# Nanobody mutations against an Actinomycetes VOC family protein

The target is a VOC family protein from Actinomycetes: MASRHRTPRGPEVVLSTGASSALLVIYTERLDACHDFYCGLGLELVREQHGSGPVHYAVELAGGMVLELYPARPGHATGRLRLGFTVPASDRFRGGEHRLSDPDGRVVVVEVIEGP

Starting nanobody, numbered sequentially along the chain: QVQLVESGGGLVQAGDSLRLSCAASGRSISDYAMGWFRQALGKEREFVAVISALDGSTYYTDSVKGRFTISRDNAKNTVYLQMNSLKPEDTAVYYCARWSVGITEDIDLEDWVDYWGQGTQVTVSS

Structure prediction before any mutation:
């Protein structure tokens, strides 16, 4: 059995034992625009609908966290967030850090993973 | 899918005004930033104006500030460019554009356009 060694990011970050992120749901009044945006980062958000519930989008990230986008009633969207993603290099993301804004004005920082 | 169709171009004299329209079909534009680029013969396409979906903020390239005004009518699914005090150097094909990214000063706007219109010619004679 291989143990994964974790190194804290930056000074003062303490590694949490036994806890991890499993799900993040973002509610948005701009569902189609947000879907287009997050897919443009290389996240392949898949359309889902359960029974008579709302159409929403989901993707499982590396490490196992699920990111979901759900429609929000007016005034009931998820508020301000600062989100960070690490993504592999691509034509759009050749290297370094990219500071973007999603359609709702959330800060989205994309760090490019250098390949082998 | 969305289709963007520009109209309102034509031949005018220096000092005249024109209003360009960009009608969208297929999907609503209300949640997307919308804007305009232009390309003069033999030159690279350049940013002209953008209107944000989030708060309606507008941004313009320096050469058109004070003369051009971008606006939107979400009920008609249409974006406008009011062009006043036209000059011969405004002669170009004007393209409508849509973004799914939030508009900031830190991005190359042309690289983040997800849909382009077909273009409408504006010619300003001296």
């Amino acid at each position: 059995m291989a143990s994964r060694h974790r190194t804290p990011r930056g000074p003062e970050v303490v590694l949490s034992t036994g806890a991890s992120s499993a799900l993040l749901v973002i509610y948005t009044e701009r569902l189609d625009a947000c879907h287009d945006f997050y897919c443009g980062l290389g996240l392949e958000l898949v359309r889902e609908q359960h029974g008579s519930g709302p159409v929403h989008y989901a993707v499982e990230l590396a490490g196992g966290m699920v990111l979901e986008l759900y429609p929000a009633r007016p005034g009931h969207a998820t508020g301000r967030l600062r989100l960070g993603f690490t993504v592999p290099a691509s034509d759009r993301f050749r290297g370094g850090e990219h500071r973007l804004s999603d359609p709702d004005g959330r800060v989205v920082v994309v760090e490019v993973i250098e390949g082998p | 899918q969305v289709q963007l169709v520009e109209s309102g171009g034509g031949l005018v004299q220096a000092g005249d005004s024109l209003r360009l329209s960009c009608a969208a079909s297929g999907r609503s534009i209300s949640d997307y930033a919308m804007g305009w680029f232009r390309q003069a013969l033999g030159k690279e396409r350049e940013f002209v104006a953008v209107i944000s979906a989030l708060d309606g903020s507008t941004y313009y390239t320096d050469s058109v500030k004070g003369r051009f005004t971008i606006s939107r009518d979400n009920a008609k699914n249409t974006v406008y460019l009011q062009m006043n005090s036209l000059k011969p150097e405004d002669t170009a094909v004007y393209y409508c554009a849509r973004w799914s990214v939030g508009i900031t000063e830190d991005i190359d706007l042309e690289d983040w356009v997800d849909y382009w219109g077909q273009g409408t010619q504006v010619t300003v004679s001296s």

All structures and binding effects here are model predictions, and experiments might show something different.

## Ile107Pro

In the starting design, our initial reference, CDR3 residue Ile107 only grazes target Arg99 and Leu100. Proline here is predicted to weaken binding greatly, and no reliable bound arrangement emerges. With so little contact to lose, the likelier cause is that proline's ring distorts the loop.

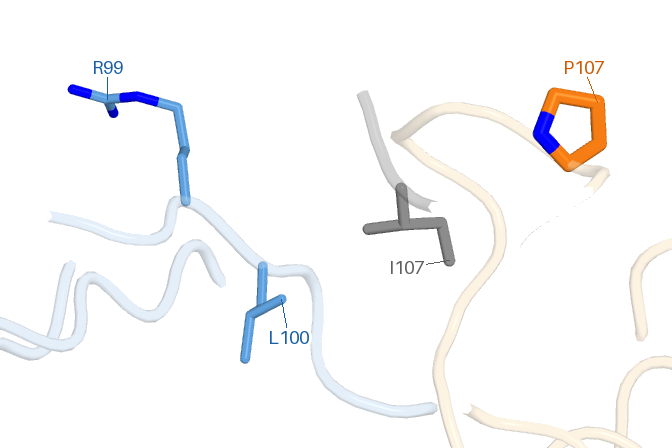
Ile107Pro overlaid on the reference pose near target Arg99 and Leu100, with the old side chain gray, the new one orange and target residues blue. Here and below, any dashes link polar atoms that lie close in one sampled model; the text follows the consensus of the predictions, so the two can differ.

## Asp111Glu

Asp111 in CDR3 hydrogen-bonds through its backbone to target Arg92. With glutamate, predicted affinity is essentially unchanged, so the reference stays. Glu111 only brushes Arg92, suggesting that a longer acid gains nothing from the nearby positive charge.

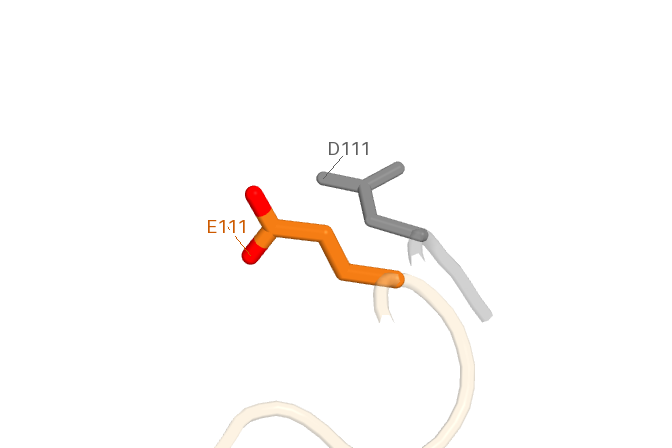
Asp111Glu, with no target residue close enough to be drawn.

## Tyr32Met

Tyr32 in CDR1 rests against target Ala33 and hydrogen-bonds to its backbone and to target Asp36. The predicted effect of methionine is strongly negative, leaving the binding mode uncertain. Methionine has neither a flat ring nor a hydroxyl, and this partly polar helix surface probably suits a residue with both.

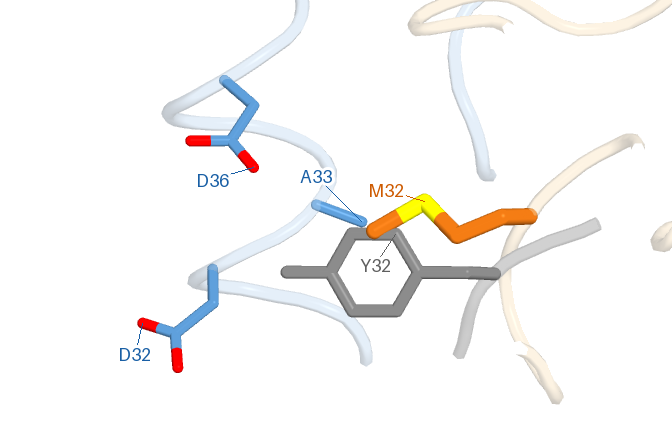
Tyr32Met beside target Asp32, Ala33 and Asp36.

## Ser30Arg and Ala33Ser

Neither of these CDR1 residues touches the target consistently. Together, the mutations are predicted to strengthen binding, and this mutant becomes the reference. The new residues make no lasting contact either, so contacts don't explain the gain, and neither mutation can be credited alone.

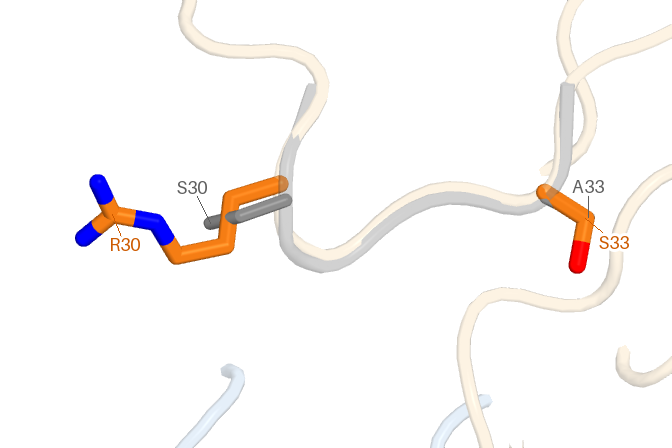
Ser30Arg and Ala33Ser, with no target residue close enough to be drawn.

## Asp31Arg and Ile107Pro

CDR1's Asp31 lies against target Arg30, while Ile107 skims target Arg99 and Leu100. Predicted affinity is much lower for the pair, with no dependable placement on the target. Arginine might repel target Arg30, but the proline was already damaging by itself, so this says little about position 31.

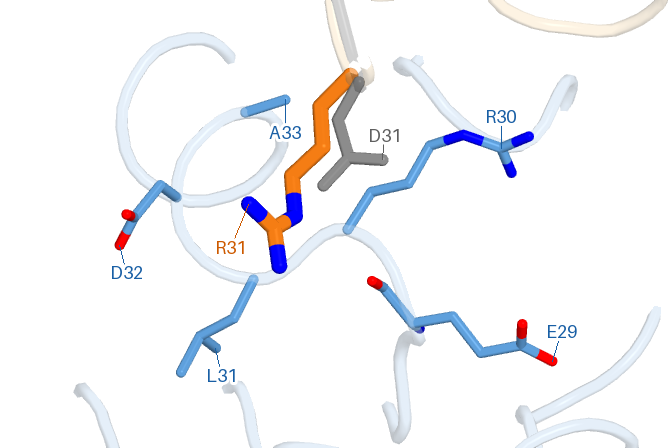
Asp31Arg overlaid on the reference pose beside target residues Glu29 through Ala33.

## Gly102Val

Gly102 in CDR3 forms a backbone-to-backbone hydrogen bond with target Ser101, in a strand. Valine is predicted to weaken binding. The bond survives, Val102 touches target Ser101 and Pro103, and binder Asp111 gains a salt bridge to target Arg94. Those additions don't account for the loss; perhaps a branched side chain strains a backbone shape that glycine adopts easily.

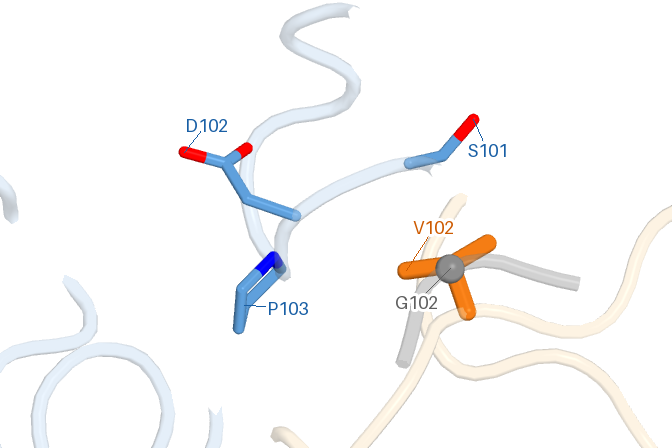
Gly102Val beside target Ser101, Asp102 and Pro103.

## Glu110Pro

Glu110 in CDR3 has no persistent target contact. Proline gives lower predicted affinity. It makes no contact itself, but binder Ser100 loses its fit against target Asp36 and Phe37, while binder Tyr32 settles against Asp36. A stiffer backbone plausibly shifts other parts of the loop.

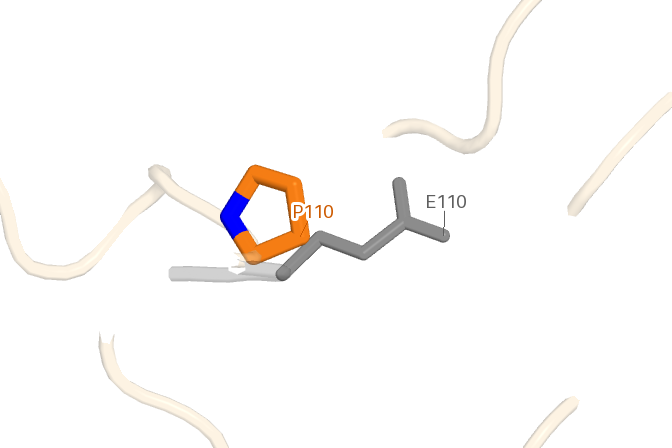
Glu110Pro, with no target residue close enough to be drawn.

## Arg98Lys and Trp112Gln

In CDR3, Arg98 forms a salt bridge with target Asp36, and Trp112 nestles against target Arg92, Phe93 and Leu100. The predicted effect is strongly negative, and the complex cannot be modelled with confidence. Lysine keeps the charge but lacks arginine's forked hydrogen-bonding group, while glutamine gives up a broad aromatic surface. Either or both could be responsible.

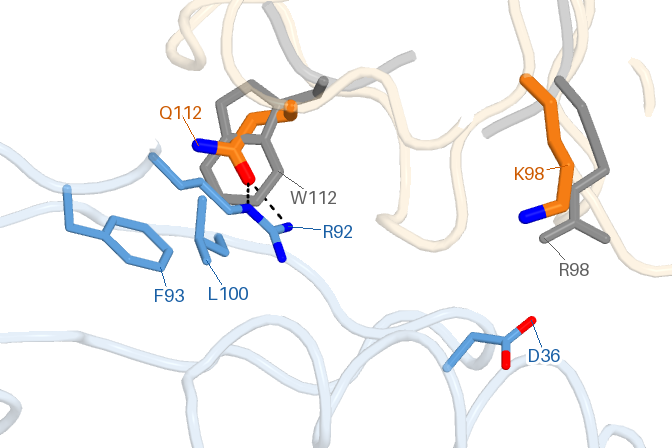
Arg98Lys and Trp112Gln with target Asp36, Arg92, Phe93 and Leu100.

## Asp31Glu

Binder Asp31 sits against target Arg30. Lengthening it to glutamate is predicted to strengthen binding, making this the new reference. Glu31 keeps that contact, touches target Asp32 and hydrogen-bonds to the backbone of target Asp32 and Ala33. Binder Tyr32 also comes to rest against Asp32.

These target residues lie at the start of a helix, where free backbone NH groups welcome a carboxylate. The extra methylene probably brings them within reach, outweighing the like charge of target Asp32.

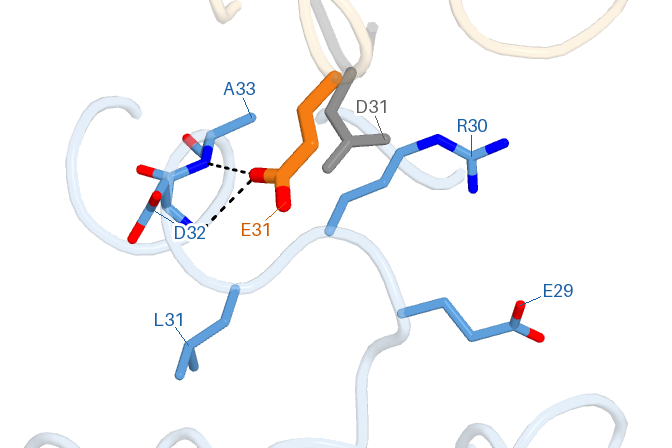
Asp31Glu beside target Glu29, Arg30, Leu31, Asp32 and Ala33.

## Ser100Gly and Ile107Pro

CDR3's Ser100 fits against target Asp36 and Phe37, whereas Ile107 makes only glancing contact with target Arg99 and Leu100. This mutant is predicted to weaken binding sharply and has no trustworthy docked structure. The proline alone could explain that, so glycine's effect remains unknown.

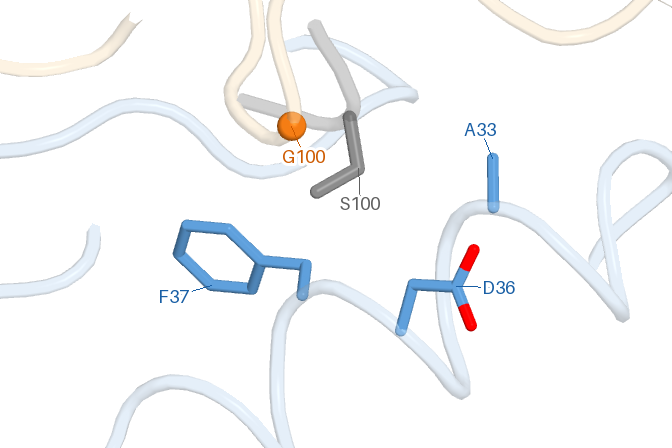
Ser100Gly beside target Ala33, Asp36 and Phe37.

## Ser100Arg

Here only binder Ser100, next to target Asp36 and Phe37, changes. With arginine, predicted affinity is far lower, and no convincing binding mode appears. Pairing with Asp36 looks attractive on paper, but the space is probably too tight for so long a side chain.

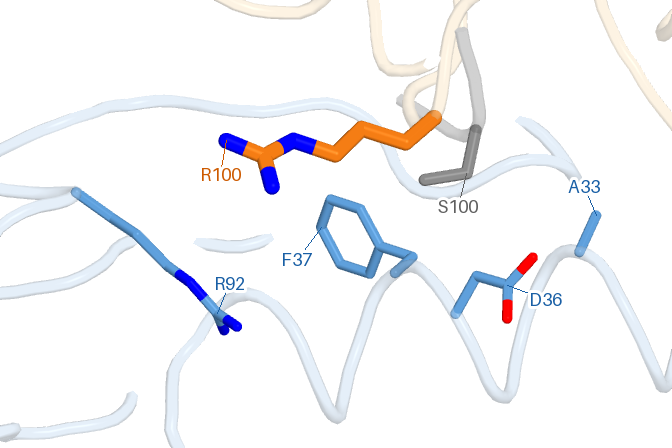
Ser100Arg among target Ala33, Asp36, Phe37 and Arg92.

## Ser100Met

Methionine puts an uncharged side chain in the same spot against target Asp36 and Phe37. The predicted effect is strongly negative. Met100 contacts target Arg92 instead, and binder Tyr32 loses both its contact and its hydrogen bond with target Asp32. Together with the arginine result, this points to size as the problem.

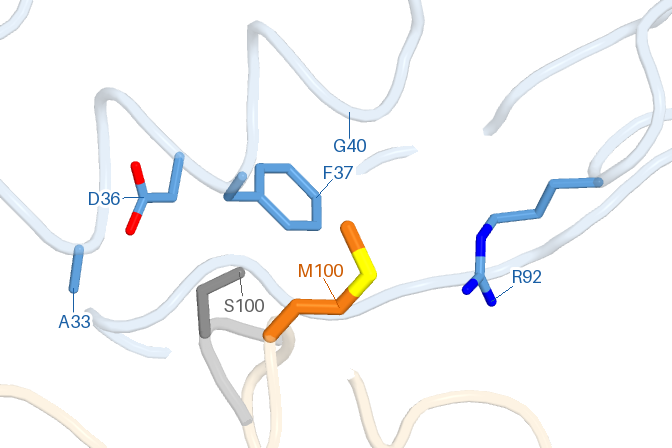
Ser100Met among target Ala33, Asp36, Phe37, Gly40 and Arg92.

## Asp111Leu

Binder Asp111 holds target Arg92 through a backbone hydrogen bond. Leucine is predicted to strengthen binding and joins the reference. Leu111 keeps the bond and also lies against Arg92. Binder Val113 adds a backbone hydrogen bond to that arginine, while binder Ser100 now touches target Ala33 and hydrogen-bonds to the backbone of target Phe37.

Arginine has a hydrocarbon stalk as well as a charge. Since glutamate brought no gain, nonpolar contact seems more useful here than an acid.

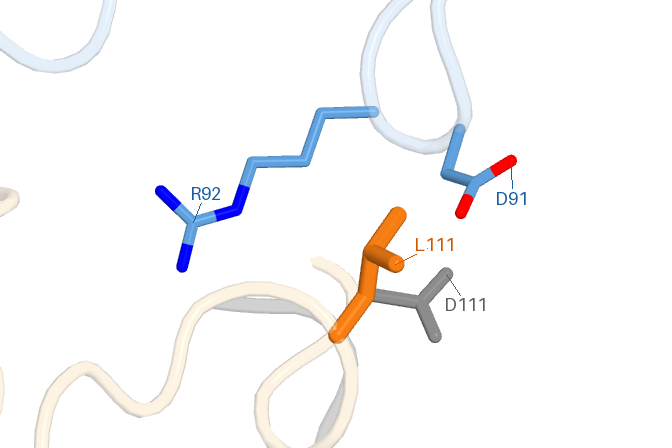
Asp111Leu beside target Asp91 and Arg92.

## Ser100Gly and Leu111Ala

Binder Ser100 now meets target Ala33, Asp36 and Phe37, and Leu111 leans on target Arg92. Trimming both gives much lower predicted affinity. Gly100 only skims target Ala33, Phe37 and Pro103, and Ala111 scarcely reaches Arg92. Binder Val113 loses its bond to Arg92, and binder Arg27 and Tyr32 no longer sit snugly against target Asp32. The whole interface seems to loosen, though the two mutations cannot be separated.

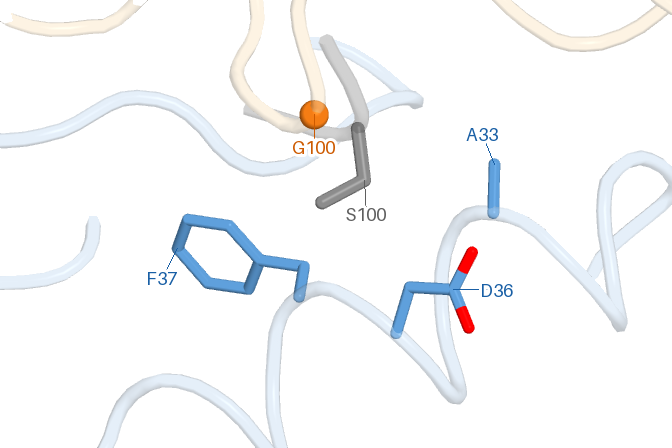
Ser100Gly beside target Ala33, Asp36 and Phe37.

## Gly102Ser and Ile107Val

Binder Gly102 pairs with the backbone of target Ser101, and Ile107 lightly touches target Leu100. The predicted effect is negative. Ser102 keeps the pairing, presses against Ser101 and hydrogen-bonds to the backbone of target Asp102, while Val107 has no lasting contact. Binder Val101 gains contact with target Leu100, but binder Ser100 leaves target Ala33. A preference for glycine at 102 would fit both this and Gly102Val, although Ile107Val may contribute.

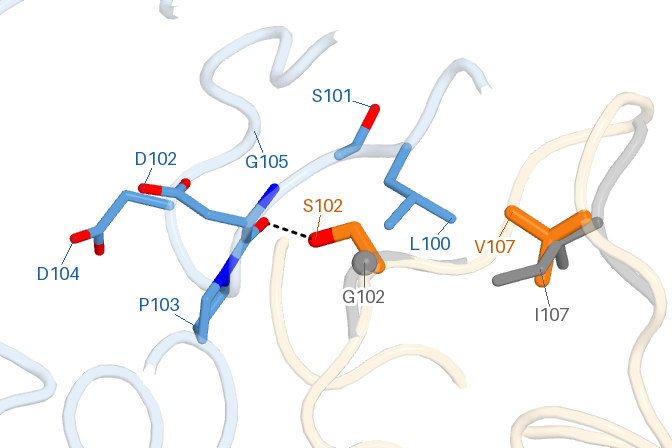
Gly102Ser and Ile107Val beside target residues Leu100 through Gly105.

## Ala53Lys

Ala53 in CDR2 hydrogen-bonds through its backbone to target Arg30. Lysine is predicted to weaken binding severely. That bond disappears, as does one from binder Leu54's backbone to the same arginine, although binder Val101 gains contact with target Leu100. Lys53 puts positive charge beside target Arg30, so repulsion, perhaps with crowding, is the likely cause.

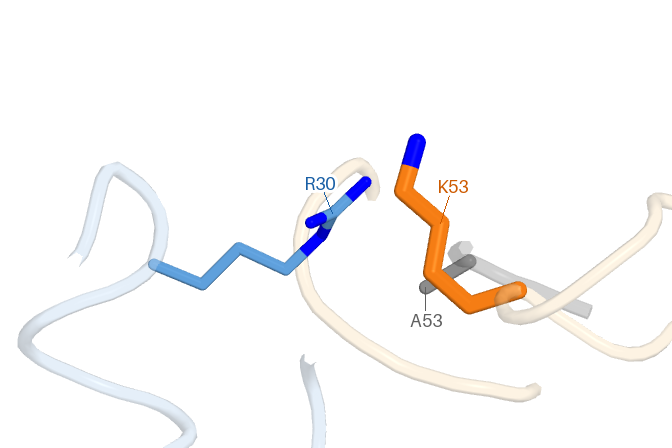
Ala53Lys beside target Arg30.

## The resulting design

The best design overall carries Ser30Arg, Asp31Glu, Ala33Ser and Asp111Leu. Its predicted affinity is much higher than the starting nanobody's, and its interface is modelled with confidence.

Final sequence: QVQLVESGGGLVQAGDSLRLSCAASGRSIREYSMGWFRQALGKEREFVAVISALDGSTYYTDSVKGRFTISRDNAKNTVYLQMNSLKPEDTAVYYCARWSVGITEDIDLELWVDYWGQGTQVTVSS

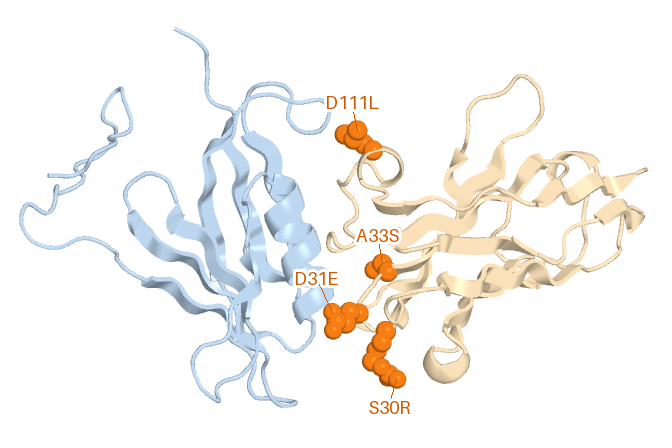
The final complex, with the target pale blue, the binder pale orange and side chains that differ from the start as orange spheres.

## What this target wants from a binder

Along the target helix bearing Asp32, Ala33, Asp36 and Phe37, the predictions favor glutamate at binder position 31 to reach the backbone, tyrosine at 32, and a small polar serine at 100. Binder Arg27 and Arg98 supply salt bridges to the helix's aspartates, and Val101 covers Phe37, though none of these three was tested alone.

Around target Arg92, the predictions favor leucine over an acid at binder position 111. Beside it, the modelled interface has Trp112 against target Arg92, Phe93 and Leu100, while Val113's backbone and Asp114's carboxylate also hold Arg92. Glycine appears best at binder position 102 for pairing with target Ser101, and alanine at 53 lets the CDR2 backbone engage target Arg30. Binder Arg30 and Ser33 are favored as a pair, for unclear reasons.

The predictions argue against proline at binder positions 107 and 110, long side chains at 100, methionine at 32, valine at 102 and lysine at 53.